# Fitting a nanobody to a VRR-NUC domain protein

The starting design is a 117-residue nanobody that lays its three CDR loops and part of its framework against a largely helical surface. Its target is a VRR-NUC domain-containing protein from Eubacterium, possibly just one domain of it.

Target sequence: MLEKELEAKLRDAVKQQGGRAYKFTSPGNAGVPDRLVVFPEGKIGFIELKQPGKKPTKNQMLQMNRLTALGCRVYLLDSCARIPYVLEDTQSGLWPIYRWGLHGAL

Starting nanobody: EVQLVESGGGLVQPGGSLRLSCVGSGRGFRNFIVGWYRQAPGQEPEFLARITSAGYTTYADSVKGRFTISRDLAKSTVYLQMDYLKPEDTAVYYCNAANGILLEEAWGQGTQVTVSS

Folding the sequences together gives this model.
Amino acid sequence: MLEKELEAKLRDAVKQQGGRAYKFTSPGNAGVPDRLVVFPEGKIGFIELKQPGKKPTKNQMLQMNRLTALGCRVYLLDSCARIPYVLEDTQSGLWPIYRWGLHGAL
Amino acid sequence: EVQLVESGGGLVQPGGSLRLSCVGSGRGFRNFIVGWYRQAPGQEPEFLARITSAGYTTYADSVKGRFTISRDLAKSTVYLQMDYLKPEDTAVYYCNAANGILLEEAWGQGTQVTVSS
């Protein structure tokens, strides 16, 4: 799957859930995640898009780790199958980061 | 893949204190956000506290002021200090580690805390 196809599917899924997806840039700060998704009540996620099998650059990993350390939700998205989980986690607020372990006893 | 082992649970009297430990192993654990949850029988899991790799913390209102989460990156360990314990704190306590960049999540097996006279 090409990165453009993944981006289009991400954008559509975000819109269907009432959010907006923006291209994110920070002049002078190479490697920031290239997408910002915003949902109602100010829920925000940073997303780095990659073709399957491609890895972030060293600068991209540095910026993603910095944002994560400050408490932001940051994701590497390399497949359409991960989109529902990423958007659900982005919207979960301050509580569970992922919902995979919440369907039964912990 | 990350693996977690909780310890430090046990029986304690009301008003007492207990310190839980969550030891993490595996690649990149130091970059995971780590949190504590608890579950009493017949109840939904309850978020308690989380801590980022940079040490920023968030607490549930129900435990703010009584519980303190901390992290020792060198020891790959996250702690939950629980003070002024009440019978309603009785539950199985779980640590959770999550990393959105890797889209990974891990849970420990849980440690029982019982607050009773």

Numbering is sequential along each chain and follows no antibody scheme. CDR1 and CDR2 meet the target helix carrying Thr68, Ala69 and Leu70. In CDR3, Ile101 nestles against target Met61, Met64 and Asn65 and makes a backbone hydrogen bond with Val74 in a target strand. The end of CDR3 and the framework meet the target's C-terminal stretch.

All structures and binding outcomes here are computed estimates, with no experimental test behind them. Each mutant is built from and compared with the parent, meaning the best design so far.

## CDR2 and the target helix

The first mutant is Ile33→Ser + Tyr56→Lys + Thr58→Ser, replacing residues that rest on target Thr68, Leu70 and Leu94, respectively. It ranks worse, and the model cannot place it reliably. Two shorter side chains and a charge beside a leucine may cost nonpolar contact, though their effects cannot be separated.

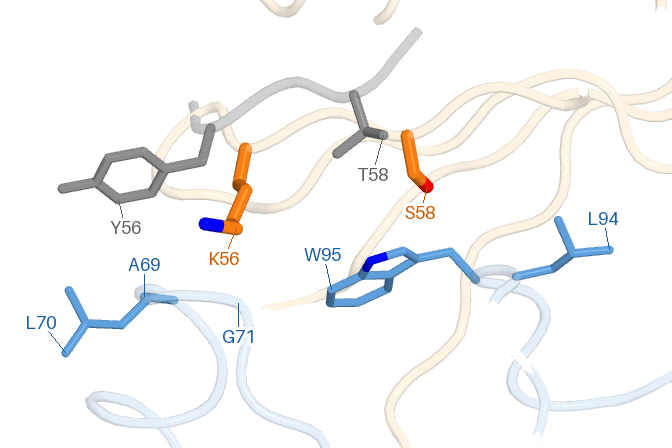
Tyr56→Lys and Thr58→Ser near target Leu70 and Leu94, with old side chains in gray, new ones in orange and target residues in blue. These views use one predicted model apiece and draw its polar contacts as dashes; the discussion ignores those that don't recur across predictions.

Next comes Ala54→Ile + Tyr56→Arg + Ala98→Ile. In the parent, the two alanines touch target Ala69 and Ile97, while the tyrosine lies on target Leu70. This mutant also ranks worse, with no dependable pose. The isoleucines may crowd spots where a methyl group fits, or arginine may be a poor substitute for the ring.

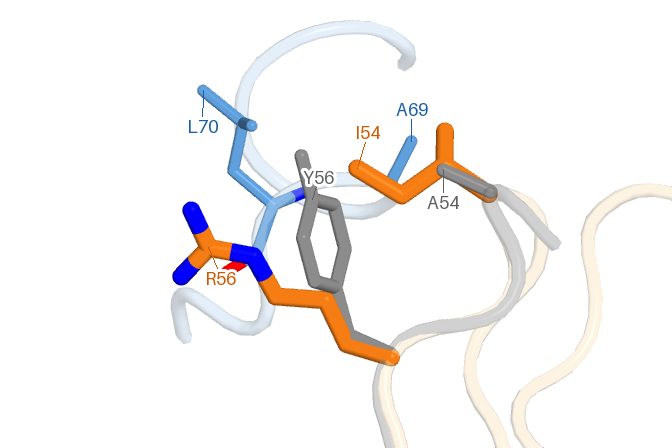
Tyr56→Arg and Ala54→Ile, overlaid on the parent's pose beside target Ala69 and Leu70.

In Thr52→Tyr + Tyr56→Phe + Gly100→Trp, the old threonine hydrogen-bonds to the backbone of target Ala69, the tyrosine covers target Leu70, and the glycine grazes the target strand from Val74 to Leu76. The result ranks worse, and its placement is uncertain. Position 56 stays aromatic, so the lost threonine bond and the added bulk are plausible causes.

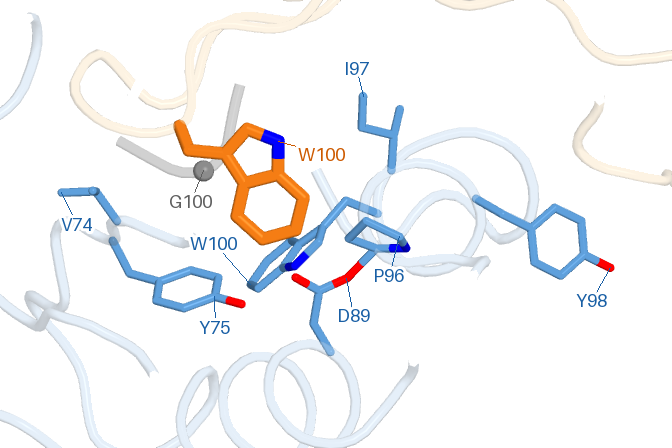
Gly100→Trp with target Val74, Tyr75 and nearby residues.

## Around the edges of the loops

Ile33→Leu rearranges the side chain that leans on target Thr68. It ranks about the same, so the parent stays. The pose shifts, leaving Leu33 without a steady partner while nanobody Trp107 reaches target Leu102. The isoleucine's contact appears dispensable.

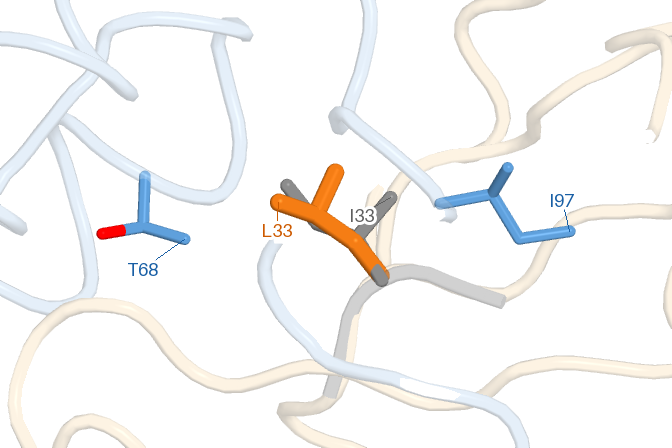
Ile33→Leu beside target Thr68 and Ile97.

Ala98→Arg puts a long, charged side chain where a methyl group meets target Ile97. The ranking is essentially unchanged, and the swap is left behind. In a shifted pose, Arg98 forms a salt bridge with target Asp89, and nanobody Leu103 picks up target Tyr85. Arg98 also sits close to target Arg73, so repulsion may offset the attraction.

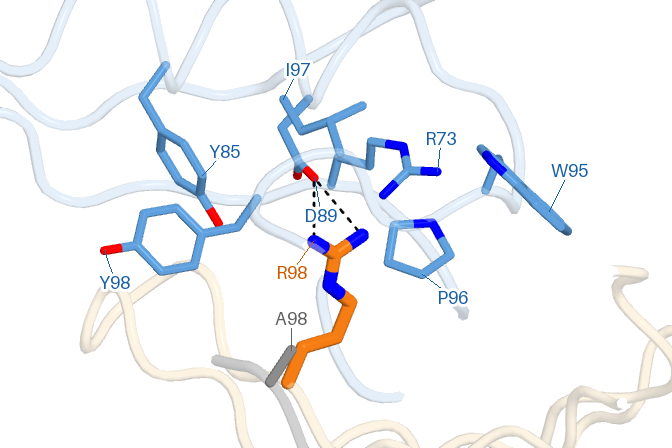
Ala98→Arg among target Arg73, Asp89 and Ile97.

Arg50→Trp + Ala54→Tyr + Glu105→Lys alters a glancing contact with target Leu94 and firmer ones with target Ala69 and Tyr98. It ranks worse. With no trustworthy pose, the two large rings and the charge reversal all remain suspects.

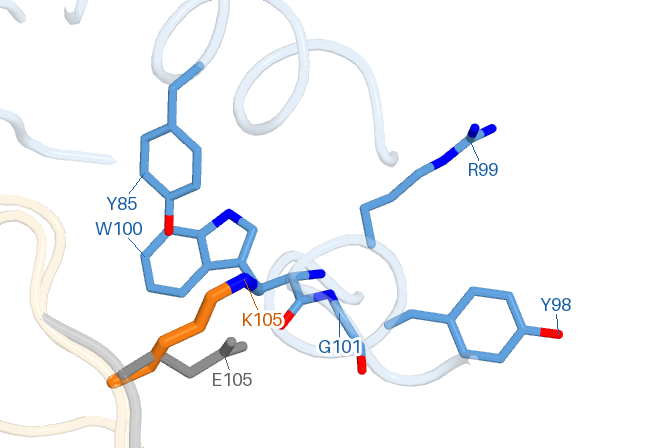
Glu105→Lys near target Tyr85, Tyr98 and Arg99.

Ser53→Ala + Asn99→Arg + Glu104→Val changes more peripheral residues: the serine brushes target Ala69, the glutamate brushes target Tyr98, and the asparagine has no consistent partner. This mutant ranks worse and cannot be placed with confidence. Such faint contacts do not explain the drop.

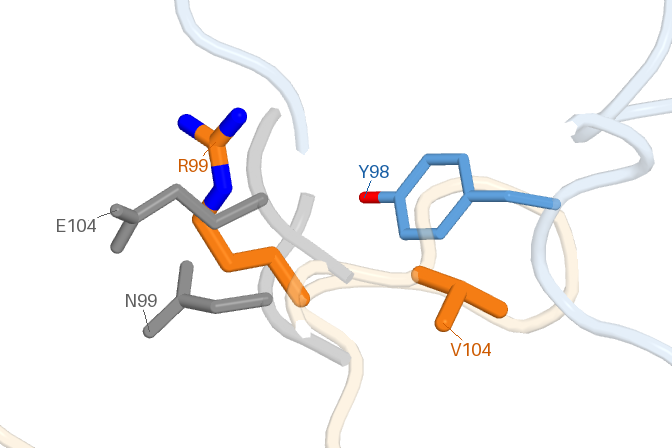
Asn99→Arg and Glu104→Val, overlaid on the parent's pose with target Tyr98.

Ser53→Ala + Tyr59→Asn + Leu102→Ser repeats the swap beside target Ala69. The old tyrosine makes no lasting contact, and the leucine only skims target Arg82. Again the ranking is worse and the pose unresolved. The contacts offer little explanation, though these residues might help shape their loops.

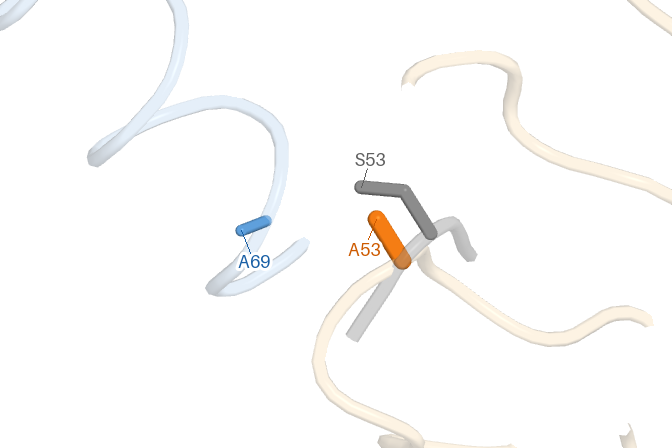
Ser53→Ala next to target Ala69.

## The target strand and its neighboring helix

Asn31→Leu + Leu103→Lys replaces an asparagine that lightly touches target Asn65 and Thr68, and a leucine set among target Arg82, Val86, Tyr98 and Trp100. The pair ranks better and becomes the parent.

Lys103 still lies against target Arg82 and adds a salt bridge to target Asp78. Leu31 has no steady contact, and nanobody Ile101 loses its backbone bond to target Val74. The new charge pair is the likelier source of the gain, but neither swap is tested alone.

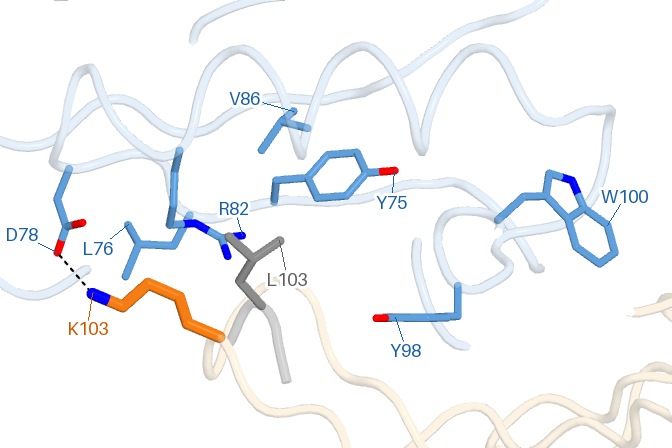
Leu103→Lys with target Asp78, Arg82 and surrounding residues.

Gly100→Phe changes a residue whose backbone, in this parent, hydrogen-bonds to that of target Leu76. The mutant ranks far worse, with no reliable pose. Backbone pairing brings two chains close together, so there may be no room for a large ring. The earlier mutant with tryptophan here fits that reading.

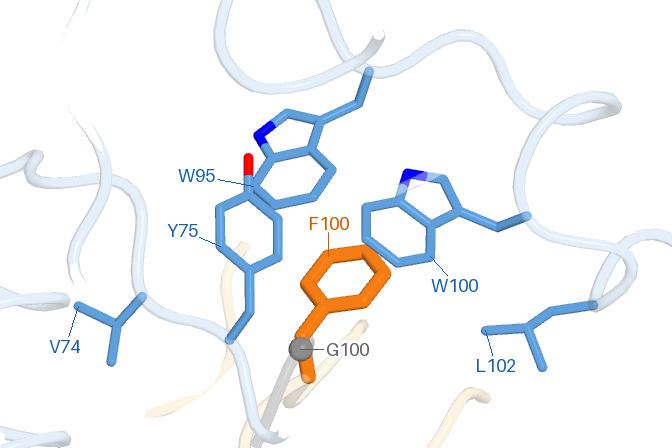
Gly100→Phe near target Val74, Tyr75 and Trp95.

Val34→Met + Thr58→Asn involves two residues with no regular hold on the target in this parent. It ranks worse, and no clear pose emerges. Interface contacts do not account for this, although methionine could disturb the nanobody's own packing.

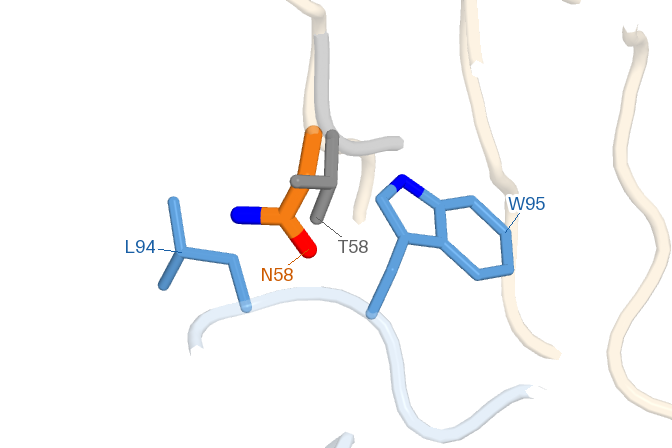
Thr58→Asn beside target Leu94 and Trp95.

With Ala54→Trp + Tyr56→Val + Gly100→Ser, the swaps fall on CDR2's contacts with target Ala69 and Leu70 and on the glycine paired with target Leu76. The ranking is far worse and the placement doubtful. A bulge at 54 beside a gap at 56 could spoil the fit to the helix, and the serine may contribute too.

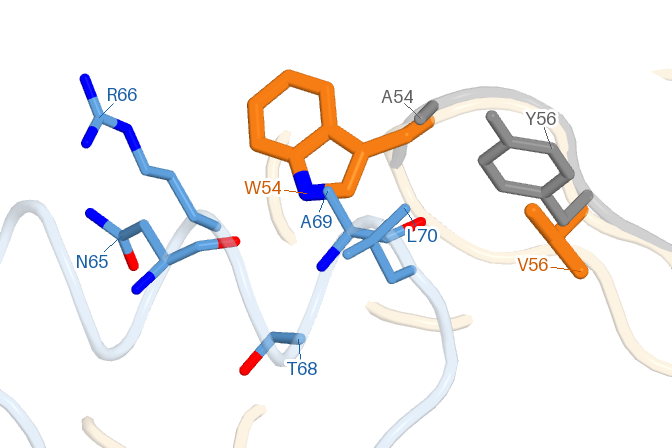
Ala54→Trp and Tyr56→Val, overlaid on the parent's pose near target Thr68, Ala69 and Leu70.

Ile33→Phe + Ser53→Leu + Tyr56→Met concerns the same target helix, where the isoleucine meets Thr68, the serine grazes Ala69, and the tyrosine covers Ala69 and Leu70. This one ranks far worse as well, without a convincing pose. Larger side chains at 33 and 53 may push the loops away, and methionine lacks tyrosine's flat face.

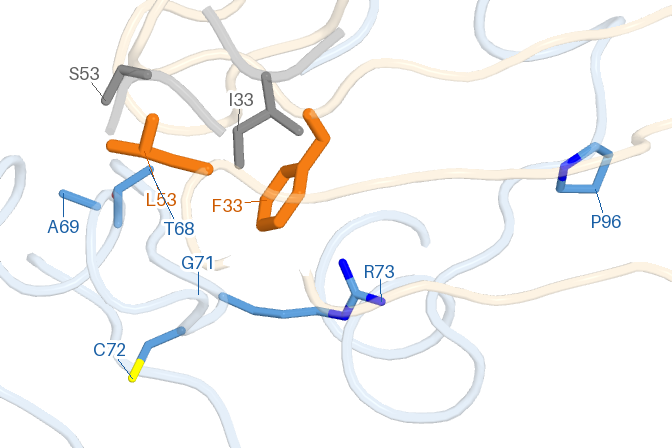
Ile33→Phe and Ser53→Leu near target Thr68, Ala69 and Gly71.

## CDR3, the framework and the target's C-terminal stretch

Glu105→Asp shortens an acidic side chain that only just reaches target Tyr85 and Tyr98. It ranks better and is carried forward.

Asp105 forms a salt bridge with target Arg99 and a hydrogen bond to target Tyr85. Elsewhere in the nanobody, Tyr94 trades target Leu106 for target Trp100, Trp107 meets target His103, and the Gly100 backbone bonds to target Arg82. Since the charge is unchanged, the gain probably comes from how the shorter side chain positions it.

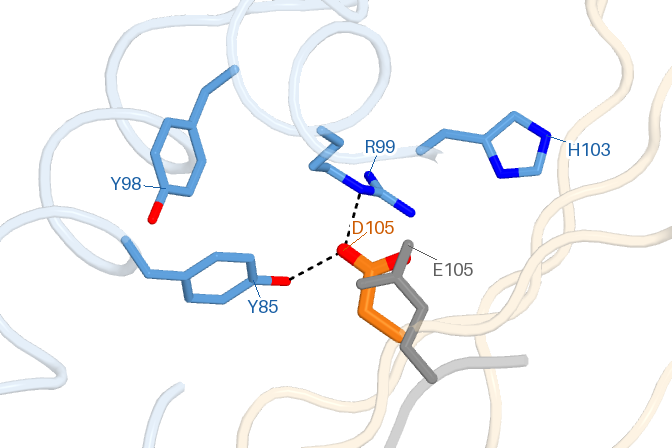
Glu105→Asp with target Tyr85, Tyr98, Arg99 and His103.

Ile33→Val + Gly100→Thr + Lys103→Phe revisits familiar positions. The isoleucine touches target Thr68, the glycine's backbone bonds to target Leu76 and Arg82, and the lysine pairs with target Asp78. The combination ranks better, making it the new parent.

The pose shifts, and Val33 now only brushes target Thr68. Thr100 hydrogen-bonds to the backbone of target Val74 and sits against target Tyr75 and Trp95, while Phe103 rests on target Arg82 and Trp95. Nanobody Tyr37 and Asn96 gain target Ile97 and Pro96, respectively, and Arg50 bonds to the backbone of target Gly93.

The added packing may outweigh losing the lysine's salt bridge, Asp105's bond to target Tyr85 and Trp107's contact with target His103. No single swap can take the credit.

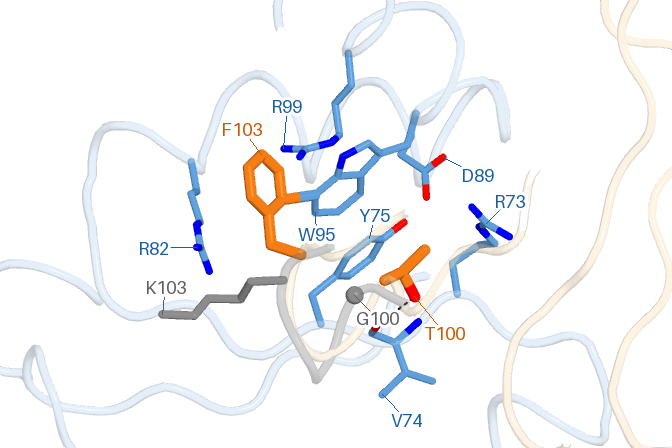
Gly100→Thr and Lys103→Phe among target Val74, Tyr75, Arg82 and Trp95.

Val33→Trp + Asn96→Met + Thr100→Val replaces the light touch on target Thr68, the contact with target Pro96, and the hydroxyl bonded to target Val74. It ranks worse.

In a shifted pose, Trp33 bonds to the backbone of target Thr68 and spreads over target Gly71, Cys72 and Trp95. Met96 also meets that tryptophan, and Val100 touches target Tyr75 and Trp100. However, the hydrogen bonds from nanobody positions 50 and 100 disappear, and framework Tyr37 and Pro45 lose target Pro96 and Trp100, respectively. Those losses may cost more than the new contacts supply.

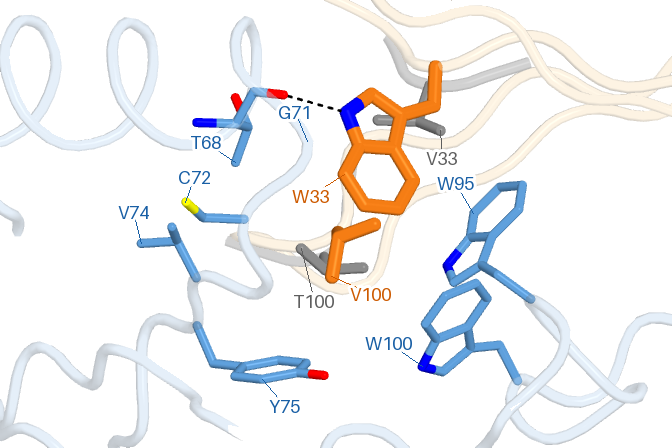
Thr100→Val and Val33→Trp with target Thr68, Val74, Tyr75 and Trp95.

Asn96→His + Leu102→Phe changes the asparagine on target Pro96 and a leucine that skims target Leu76 and Arg82. It ranks about level with the parent and is not kept. As the pose shifts, Phe102 settles on target Met61 and Leu76, and nanobody Phe47 and Phe103 gain target Trp95 and Tyr75. His96 has no stable partner, and nanobody Tyr37, Arg50 and Thr100 let go of target Ile97, Gly93 and Trp95, respectively. Gains and losses seem to cancel.

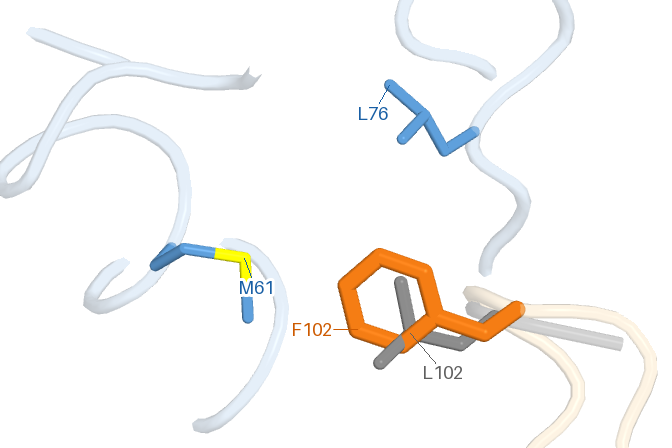
Leu102→Phe beside target Met61 and Leu76.

## The interface as a whole

The best design carries Asn31→Leu + Ile33→Val + Gly100→Thr + Leu103→Phe + Glu105→Asp. It ranks far better than the start, and its interface is predicted with moderate confidence.

Final nanobody: EVQLVESGGGLVQPGGSLRLSCVGSGRGFRLFVVGWYRQAPGQEPEFLARITSAGYTTYADSVKGRFTISRDLAKSTVYLQMDYLKPEDTAVYYCNAANTILFEDAWGQGTQVTVSS

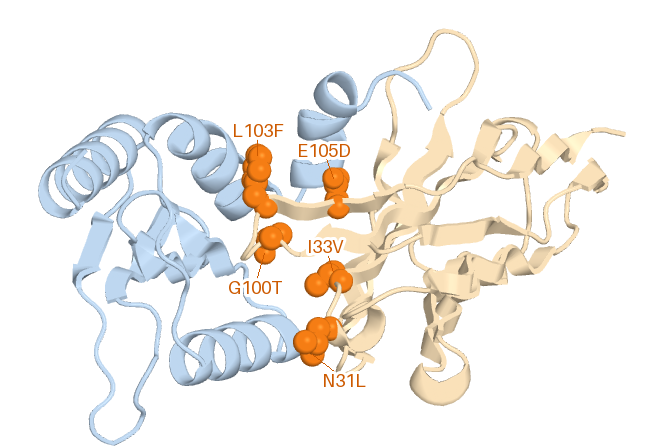
The final complex, with the target in pale blue, the nanobody in pale orange and side chains that differ from the start as orange spheres.

The predictions favor a CDR3 that lies close along the target strand. Ile101 provides a nonpolar anchor against target Met61 and Met64 while its backbone pairs with target Val74 and Leu76. Beside it, the best design has a compact, hydrogen-bonding threonine at 100 and an aromatic ring at 103 against target Arg82 and Trp95. A short acid at 105, facing target Arg99, is the one gain traced to a single swap.

On the target helix, the favored arrangement keeps the nanobody's hydroxyl at 52, a small residue at 54 and tyrosine at 56. Framework Tyr37, Pro45, Phe47, Tyr94 and Trp107, never swapped here, offer a broad, mostly aromatic surface to target Leu94, Pro96, Ile97 and Trp100.

The predictions argue most clearly against a large ring at nanobody position 100. They also disfavor enlarging Ala54 or replacing Tyr56, though that evidence comes only from combined swaps. New contacts seem to help little when they bring like charges together or displace existing hydrogen bonds and framework packing.